Interviewer: The target is a BRCT domain-containing protein from Agaricomycetes, possibly just one domain of it: MSSEKGKEKAHSPSSAQHLSLSSGAPQTHPCFAHDVDLTSAMQPQRRVPLVHGDTFVCTGGVDVPRLLRASRASLLDKASLLGANVLVDESWTCTIRQPKMRRDGTYRVQVRYNASASRSNTTPDPQRPVALDKAKSVPGLMTILQREEFNP

The starting design is an 86-residue minibinder: QEEKEAEKESEDEREEFEFHKRAFLNLLRNYEEMKRKYKSGSMSEEEFRKALKDFKKLFRQFLAGASPEIIKFAAKELKKREKKSQ

Computed backbone of the complex, before any changes:
């Protein structure tokens, strides 16, 4: 019956099979708002831009805030090798893909976290990702099977 | 007193240089520590290759944002340390 061709050809990917998330424009945690060393227009050059990328293989679900926290922690570790102790100008992207092998329930998640390494003598880094309100998870109890850094 | 802004801008340039100089020196310290761990046997060859790969990526990110003055400082420092190790 040719009348249903258009409906059957609409096999577009569902949100559960592919999801792209972004924090948007770079942002700095509000706790730094009164830190002259970090937010002054006269001090923008005291920042070293860095990026960290992770590929996670997960089952059960995808807890995006938890994965973002892990990637941010690794970026802060890189910053510490430069003598920095805080991250500013933060942004991230997260893609979630579920392969066609439906029976294993495996998710492949790619996180890219950008920030600038900087230093504050007064304000500790909050150790928390920005824009968690934009982090949409896949429901379920996540188990991380694999984590591998990639070169973004 | 007509150029108080010029003195402030000069101070800001010096602070920027010192911040990035310190960052470079910290990278070098961490590289030397990685080499020491490998030579002492605390780190396998495979672990060292991965650590070196990660270090090179971080170093490239640093240099991409570095000023010409910092690049000159880094080159001079590396040359000095190479001669000392000979």
């Amino acid at each position: 019956m040719s009348s249903e061709k258009g409906k059957e050809k609409a096999h577009s990917p569902s949100s559960a099979q592919h999801l792209s998330l972004s924090s948007g424009a770079p942002q700095t945690h509000p706790c730094f708002a009164h830190d002259v060393d970090l937010t002054s227009a006269m001090q923008p050059q005291r920042r070293v831009p860095l990026v960290h990328g992770d590929t996670f293989v997960c089952t059960g679900g995808v807890d995006v805030p938890r994965l973002l926290r892990a990637s941010r922690a690794s970026l802060l570790d890189k910053a510490s090798l430069l003598g920095a102790n805080v991250l500013v100008d933060e942004s991230w992207t997260c893609t979630i893909r579920q392969p066609k092998m439906r029976r294993d329930g495996t998710y492949r998640v790619q996180v890219r976290y950008n920030a600038s390494a900087s230093r504050s003598n007064t304000t500790p880094d909050p150790q928390r990702p920005v824009a968690l309100d934009k982090a949409k998870s896949v429901p379920g109890l996540m188990t991380i099977l694999q984590r591998e850094e990639f070169n973004p | 007193q007509e150029e108080k802004e010029a003195e402030k801008e000069s101070e800001d340039e010096r602070e920027e240089f010192e911040f990035h100089k310190r960052a470079f020196l910290n990278l070098l310290r961490n590289y030397e520590e990685m080499k020491r761990k490998y030579k002492s046997g605390s780190m396998s060859e495979e672990e060292f290759r991965k650590a070196l790969k990660d270090f090179k990526k971080l170093f490239r990110q640093f240099l991409a944002g570095a000023s010409p003055e910092i690049i000159k400082f880094a080159a001079k420092e590396l040359k000095k340390r190479e001669k000392k190790s000979q």

Where do they meet?

Designer: The target offers a helical patch around Lys78, Leu81 and Leu82, strand residues including Val48, Leu50, Val51 and Glu149, and loop residues including Gln45, Arg46, Arg47 and Asn151. The binder's first helix runs from Gln45 to Leu81, while its second lies against Val51, Lys78 and Asn151. Nothing here is measured in a lab: the structures are computed, and each effect is judged from the predicted interface. Each trial is compared with the parent sequence, the best design up to that point.

Interviewer: The binder's Ala23, in the first helix, rests against the target's Leu82. How does Ala23→Val affect affinity?

Designer: Predicted affinity falls sharply, and the model can no longer place the binder reliably. A branched side chain may be too bulky here, and valine also suits a helix less well.

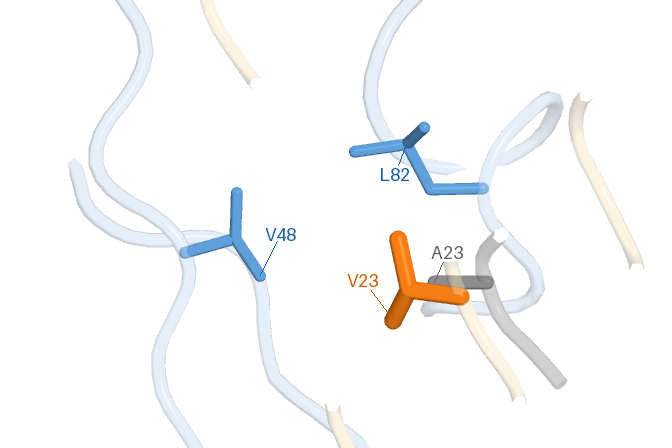
Ala23→Val near the target's Val48 and Leu82, with the old side chain gray, the new one orange and target residues blue. Each close-up shows one of several predicted models, with close polar atoms joined by dashes; a bond that most other predictions lack is treated as absent in the text.

Interviewer: Glu15, in the same helix, only grazes the target's Arg46. Would Glu15→Arg mature affinity?

Designer: No, it is predicted to erode it. Arg15 finds no lasting partner, although the binder's Glu16 now touches Arg46. Putting a positive charge near that arginine is probably unfavorable.

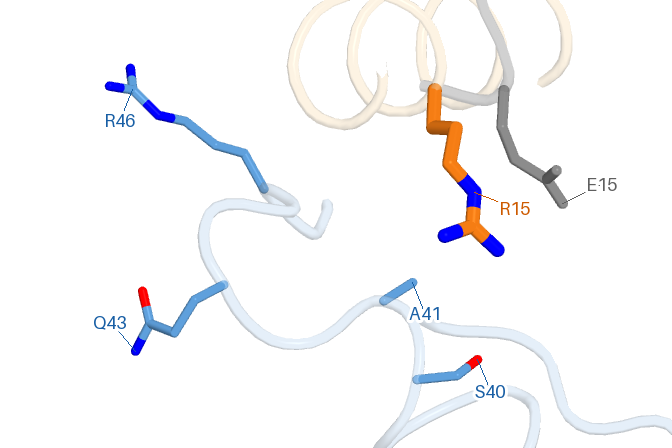
Glu15→Arg with the target's Gln43 and Arg46.

Interviewer: In the second helix, Lys57 touches the target's Asn151. Is Lys57→Asp an upgrade or a downgrade?

Designer: A large predicted upgrade, and it becomes the parent sequence. Asp57 still touches Asn151. The binder's Asp12, Phe55 and Leu58 gain contacts with the target's Met42, Leu81 and Leu50 respectively, while Ala23 leaves Leu82. My inference is that a negative charge suits the neighborhood of the target's Lys78 better than another lysine does.

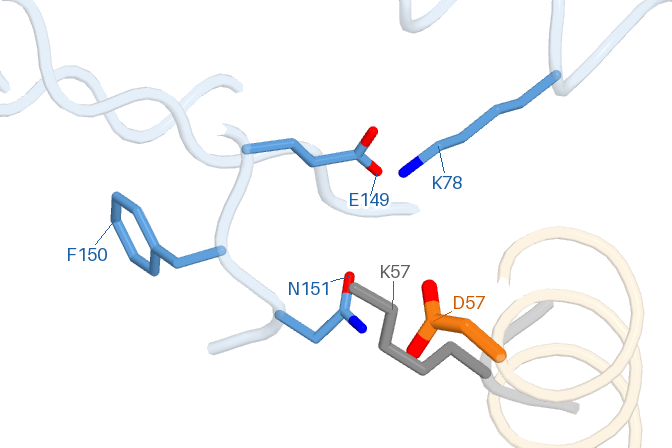
Lys57→Asp with the target's Lys78, Glu149 and Asn151.

Interviewer: Phe19, in the first helix, now lies against the target's Arg46 and Arg47. What does Phe19→Trp do to affinity?

Designer: Nothing discernible in the prediction, so Phe19 stays. Tryptophan keeps those contacts and also reaches the target's Val48 and Ser118. Phenylalanine apparently covers enough of this surface already.

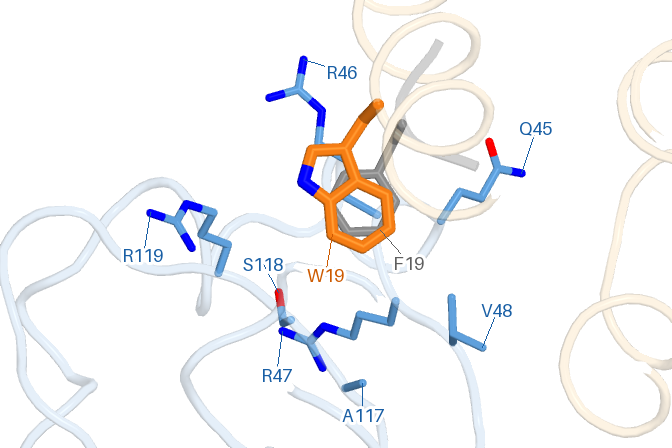
Phe19→Trp with the target's Arg46, Arg47, Val48 and Ser118.

Interviewer: The binder's Glu16 sits against the target's Gln45. Is Glu16→Leu an affinity-maturing change?

Designer: No, predicted affinity erodes badly. Leu16 touches both Gln45 and Arg46, but farther along the helix the binder's Asn26 and Leu27 lose hydrogen bonds to the backbone of the target's Leu82 and Leu81. A hydrophobic group beside this polar loop may shift how the helix sits.

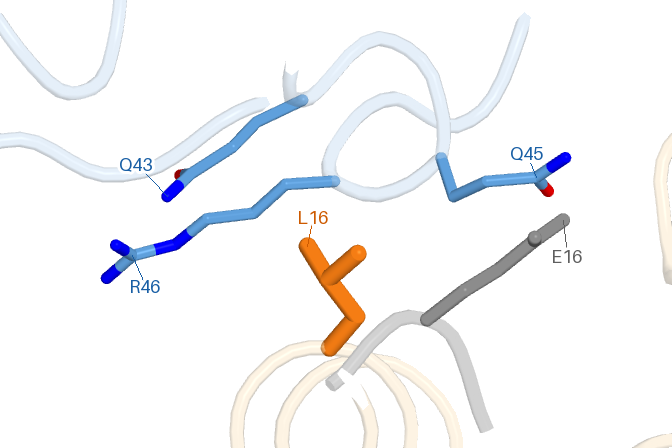
Glu16→Leu with the target's Gln43, Gln45 and Arg46.

Interviewer: Lys50, in the second helix, forms a salt bridge with the target's Glu149. Upgrade or downgrade for Lys50→Met?

Designer: Neither; the model calls it a sideways move, and Lys50 stays. Methionine gives up the bridge and makes no consistent contact. Water competes for exposed charges, which may be why this pair is worth little.

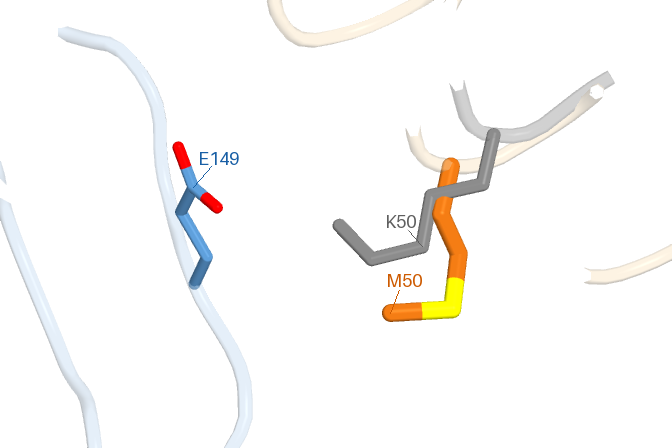
Lys50→Met with the target's Glu149.

Interviewer: His20, in the first helix, hydrogen-bonds to the backbone of the target's Arg47. Evaluate the effect of His20→Leu.

Designer: Computed affinity is about the same, so His20 remains. Leucine only brushes the target's Arg47 and Val48, and the binder's Asp12 leaves Met42. The hydrogen bond seems dispensable, at least with leucine in its place.

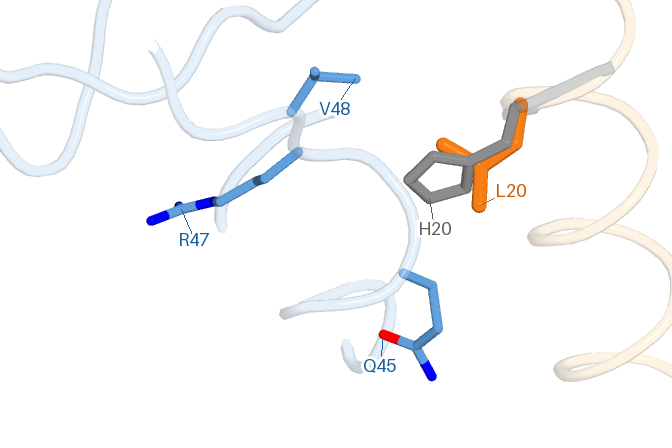
His20→Leu with the target's Arg47 and Val48.

Interviewer: The binder's Asn26 touches the target's Leu82 and Gly83, and hydrogen-bonds to the Leu82 backbone. Does Asn26→Pro mature affinity?

Designer: No, the predicted loss is large. Proline makes only glancing contact with Leu81 and Leu82, and distant contacts go too, including the binder's Glu16 with Gln45 and Phe62 with Val48. Proline cannot donate the hydrogen bond and probably distorts the helix as well.

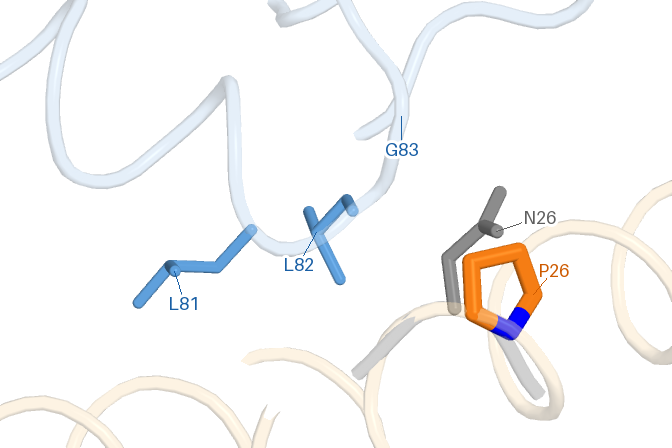
Asn26→Pro with the target's Leu81, Leu82 and Gly83.

Interviewer: Back to His20 and its bond to the target's Arg47. Is His20→Gly an upgrade or a downgrade?

Designer: A steep downgrade in the model. Glycine holds no contact, the binder's Asn26 leaves Gly83, and Leu27 loses its backbone bond to Leu81. Since leucine is tolerated, the likely cause is lost bulk or a floppier helix, more than the missing histidine bond.

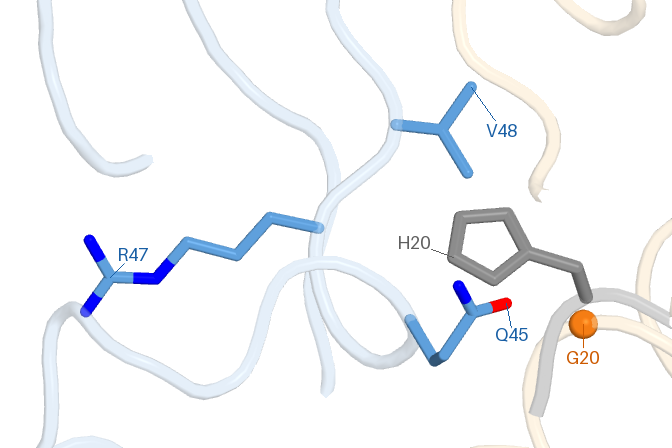
His20→Gly with the target's Gln45, Arg47 and Val48.

Interviewer: The binder's Asp57 touches the target's Asn151. What is the effect of Asp57→Asn?

Designer: Predicted affinity decreases. Asn57 gains a hydrogen bond to Asn151, yet the binder's Asn26 and Leu27 lose those same links to Gly83 and Leu81. Asparagine is nearly aspartate's shape but neutral, which suggests that the charge matters.

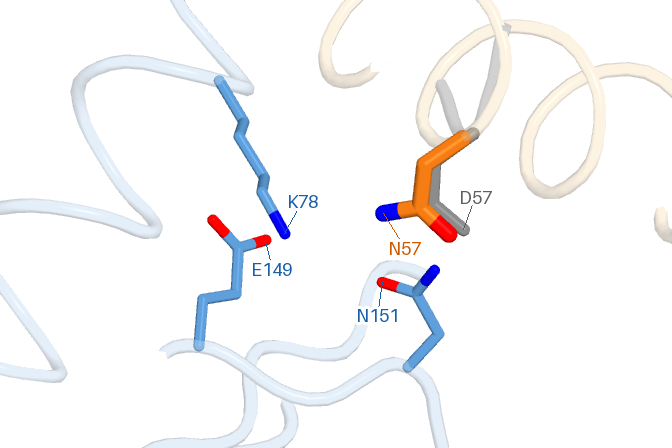
Asp57→Asn with the target's Lys78, Glu149 and Asn151.

Interviewer: From the same contact with Asn151, would Asp57→Glu mature affinity?

Designer: No, predicted affinity stays flat, and Asp57 is kept. Glutamate still touches Asn151, though the binder's Gln61 slips off the target's Leu50. That fits a preference for negative charge with some freedom in length.

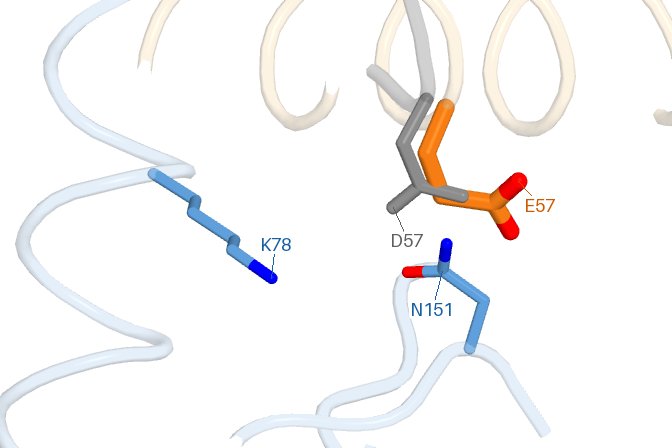
Asp57→Glu with the target's Lys78 and Asn151.

Interviewer: Phe19 covers the target's Arg46 and Arg47. Is Phe19→Val an upgrade or a downgrade?

Designer: A predicted downgrade. Valine keeps Arg46 but loses Arg47, and new contacts from the binder's Leu27 to Leu81 and Asp54 to Lys78 do not compensate. With tryptophan tolerated, this spot seems to want a broad ring to lie along the arginines.

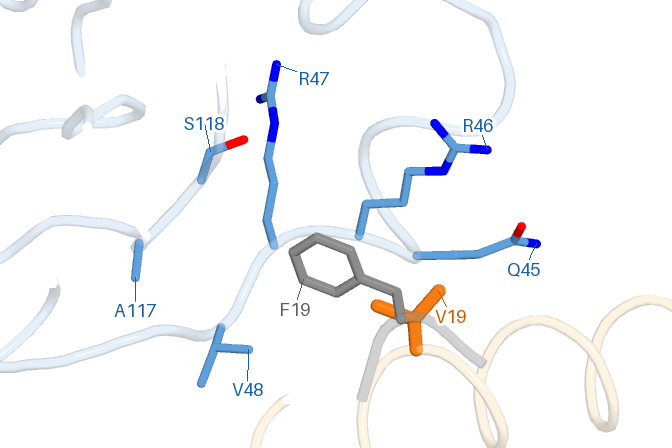
Phe19→Val with the target's Arg46, Arg47 and Val48.

Interviewer: Asn26 hydrogen-bonds to the backbone of the target's Leu82, beside Gly83. How does Asn26→Leu affect affinity?

Designer: Predicted affinity drops heavily, and no trustworthy binding arrangement emerges. Leucine is comfortable in helices, so taken with proline, this points to the loss of a polar side chain that can bond to the target's exposed backbone.

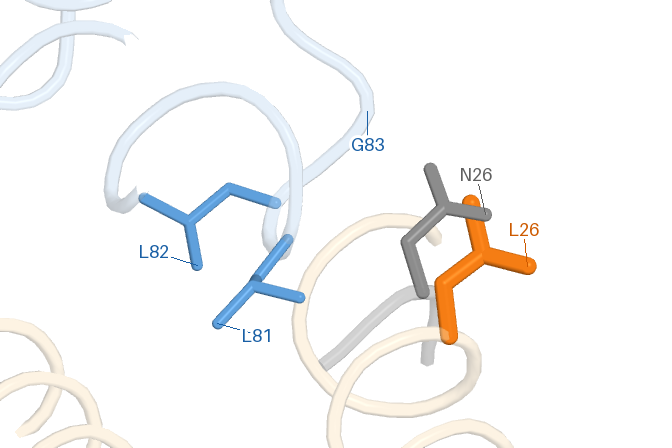
Asn26→Leu, laid onto the parent sequence's pose, with the target's Leu81, Leu82 and Gly83.

Interviewer: One helical turn on, Asn30 touches the target's Leu81 and hydrogen-bonds to its backbone. Is Asn30→Val affinity-maturing?

Designer: No, it lowers modelled affinity. Valine still touches Leu81 but cannot make the bond, and the binder's Asn26 and Leu27 lose their links to Gly83 and Leu81. Asn30 probably helps hold this stretch against the end of the target's helix.

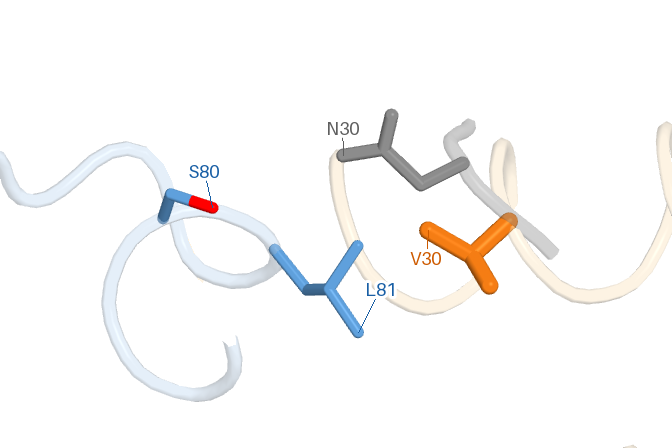
Asn30→Val with the target's Ser80 and Leu81.

Interviewer: The binder's Leu27 leans on the target's Leu82 and shares a backbone hydrogen bond with Leu81. Upgrade or downgrade for Leu27→Gln?

Designer: A severe predicted downgrade, with the binder's placement left uncertain. Glutamine has the same backbone, so the likely trouble is a polar group where leucine meets leucine.

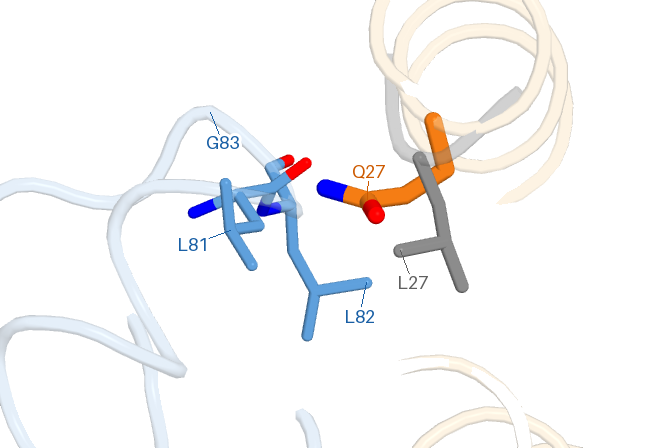
Leu27→Gln, laid onto the parent sequence's pose, with the target's Leu81, Leu82 and Gly83.

Interviewer: Leu58, in the second helix, contacts the target's Leu50, Lys78 and Leu81. Evaluate the effect of Leu58→Val.

Designer: Predicted affinity increases, and this becomes the parent sequence, retaining Asp57. Valine keeps Lys78 and Leu81 and trades Leu50 for Leu82. The binder's Ala23, Leu27 and Asp54 gain contacts with Leu82, Leu81 and Lys78 respectively. Phe55 leaves Leu81, and Asp57 leaves Asn151 and forms a salt bridge with Lys78. The shorter side chain may let both helices settle more closely around the target's helix.

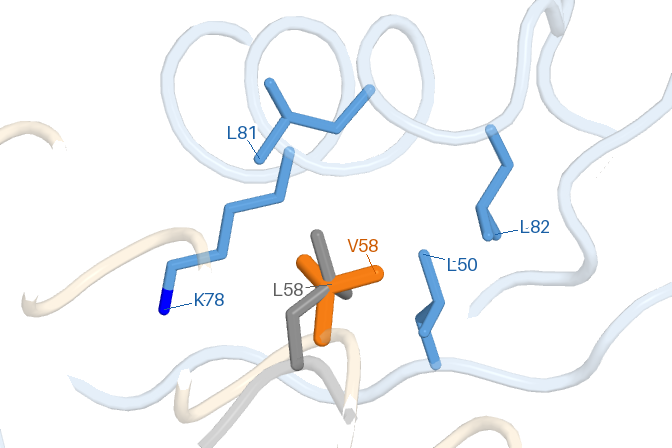
Leu58→Val with the target's Leu50, Lys78, Leu81 and Leu82.

Interviewer: Ala23 is against the target's Leu82 again. Would Ala23→Ser mature affinity?

Designer: No, computed affinity holds level, and Ala23 stays. Serine keeps the Leu82 contact. Small size seems to count more than polarity here, though the valine trial uses an earlier parent sequence.

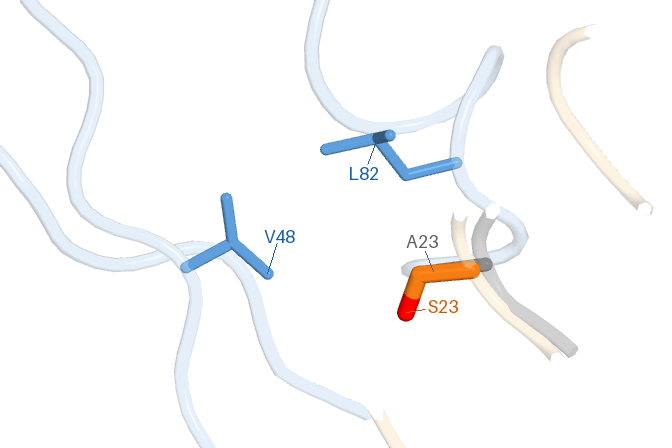
Ala23→Ser with the target's Val48 and Leu82.

Interviewer: Glu16 still touches the target's Gln45. Is Glu16→Gln an upgrade or a downgrade?

Designer: A sideways move in the prediction, so Glu16 remains. Glutamine keeps the contact, and the binder's Asp12 also reaches Gln45. Set beside the leucine result, this suggests the position needs polarity but not necessarily charge.

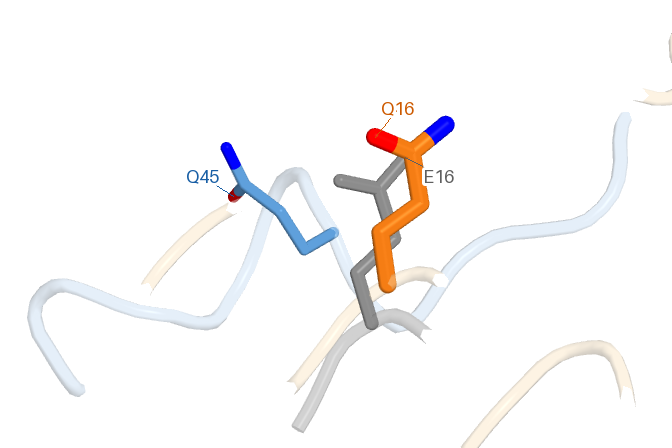
Glu16→Gln with the target's Gln45.

Interviewer: Asp57 now pairs with the target's Lys78, while sitting near the like-charged Glu149. What does Asp57→Glu do in this setting?

Designer: It has no discernible effect on predicted affinity, so Asp57 stays. Glutamate touches Asn151 and gives up both the salt bridge and the closeness to Glu149. Those may offset each other, or overall charge may matter more than a particular pairing.

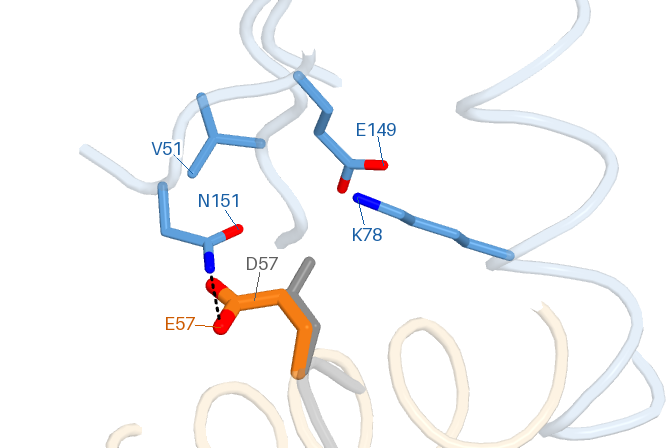
Asp57→Glu with the target's Lys78, Glu149 and Asn151.

Interviewer: Which design comes out best?

Designer: The one carrying Lys57→Asp + Leu58→Val. It is predicted to bind far better than the starting design, and the model is confident in its interface: QEEKEAEKESEDEREEFEFHKRAFLNLLRNYEEMKRKYKSGSMSEEEFRKALKDFKDVFRQFLAGASPEIIKFAAKELKKREKKSQ

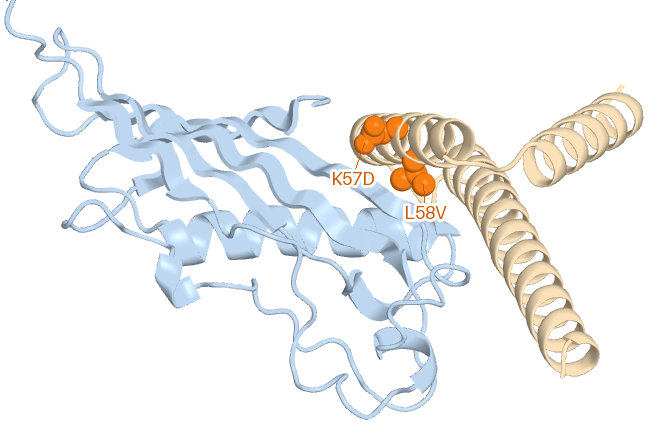
The whole final complex, with the target pale blue, the binder pale orange and the side chains that differ from the start as orange spheres.

Interviewer: So what does this target want from a binder?

Designer: The predictions favor a close fit around the target's Leu81 and Leu82. On the binder, that means a small residue at 23, hydrophobic leucine at 27 and valine over leucine at 58, with asparagines at 26 and 30 bonding to the target's backbone. Near the target's Lys78, they favor either acidic residue at 57. Along the loop from Gln45 to Arg47, they favor a polar side chain at 16, an aromatic ring at 19 and some bulk at 20. The binder's Gln61 and Phe62 also contact the target's strand from Val48 to Val51, but no trial tests them.

The predictions argue against arginine at 15, leucine at 16, valine at 19 or 23, and glycine at 20. They also disfavor replacing the asparagines at 26 and 30 with nonpolar residues, putting glutamine at 27, or leaving 57 without its negative charge.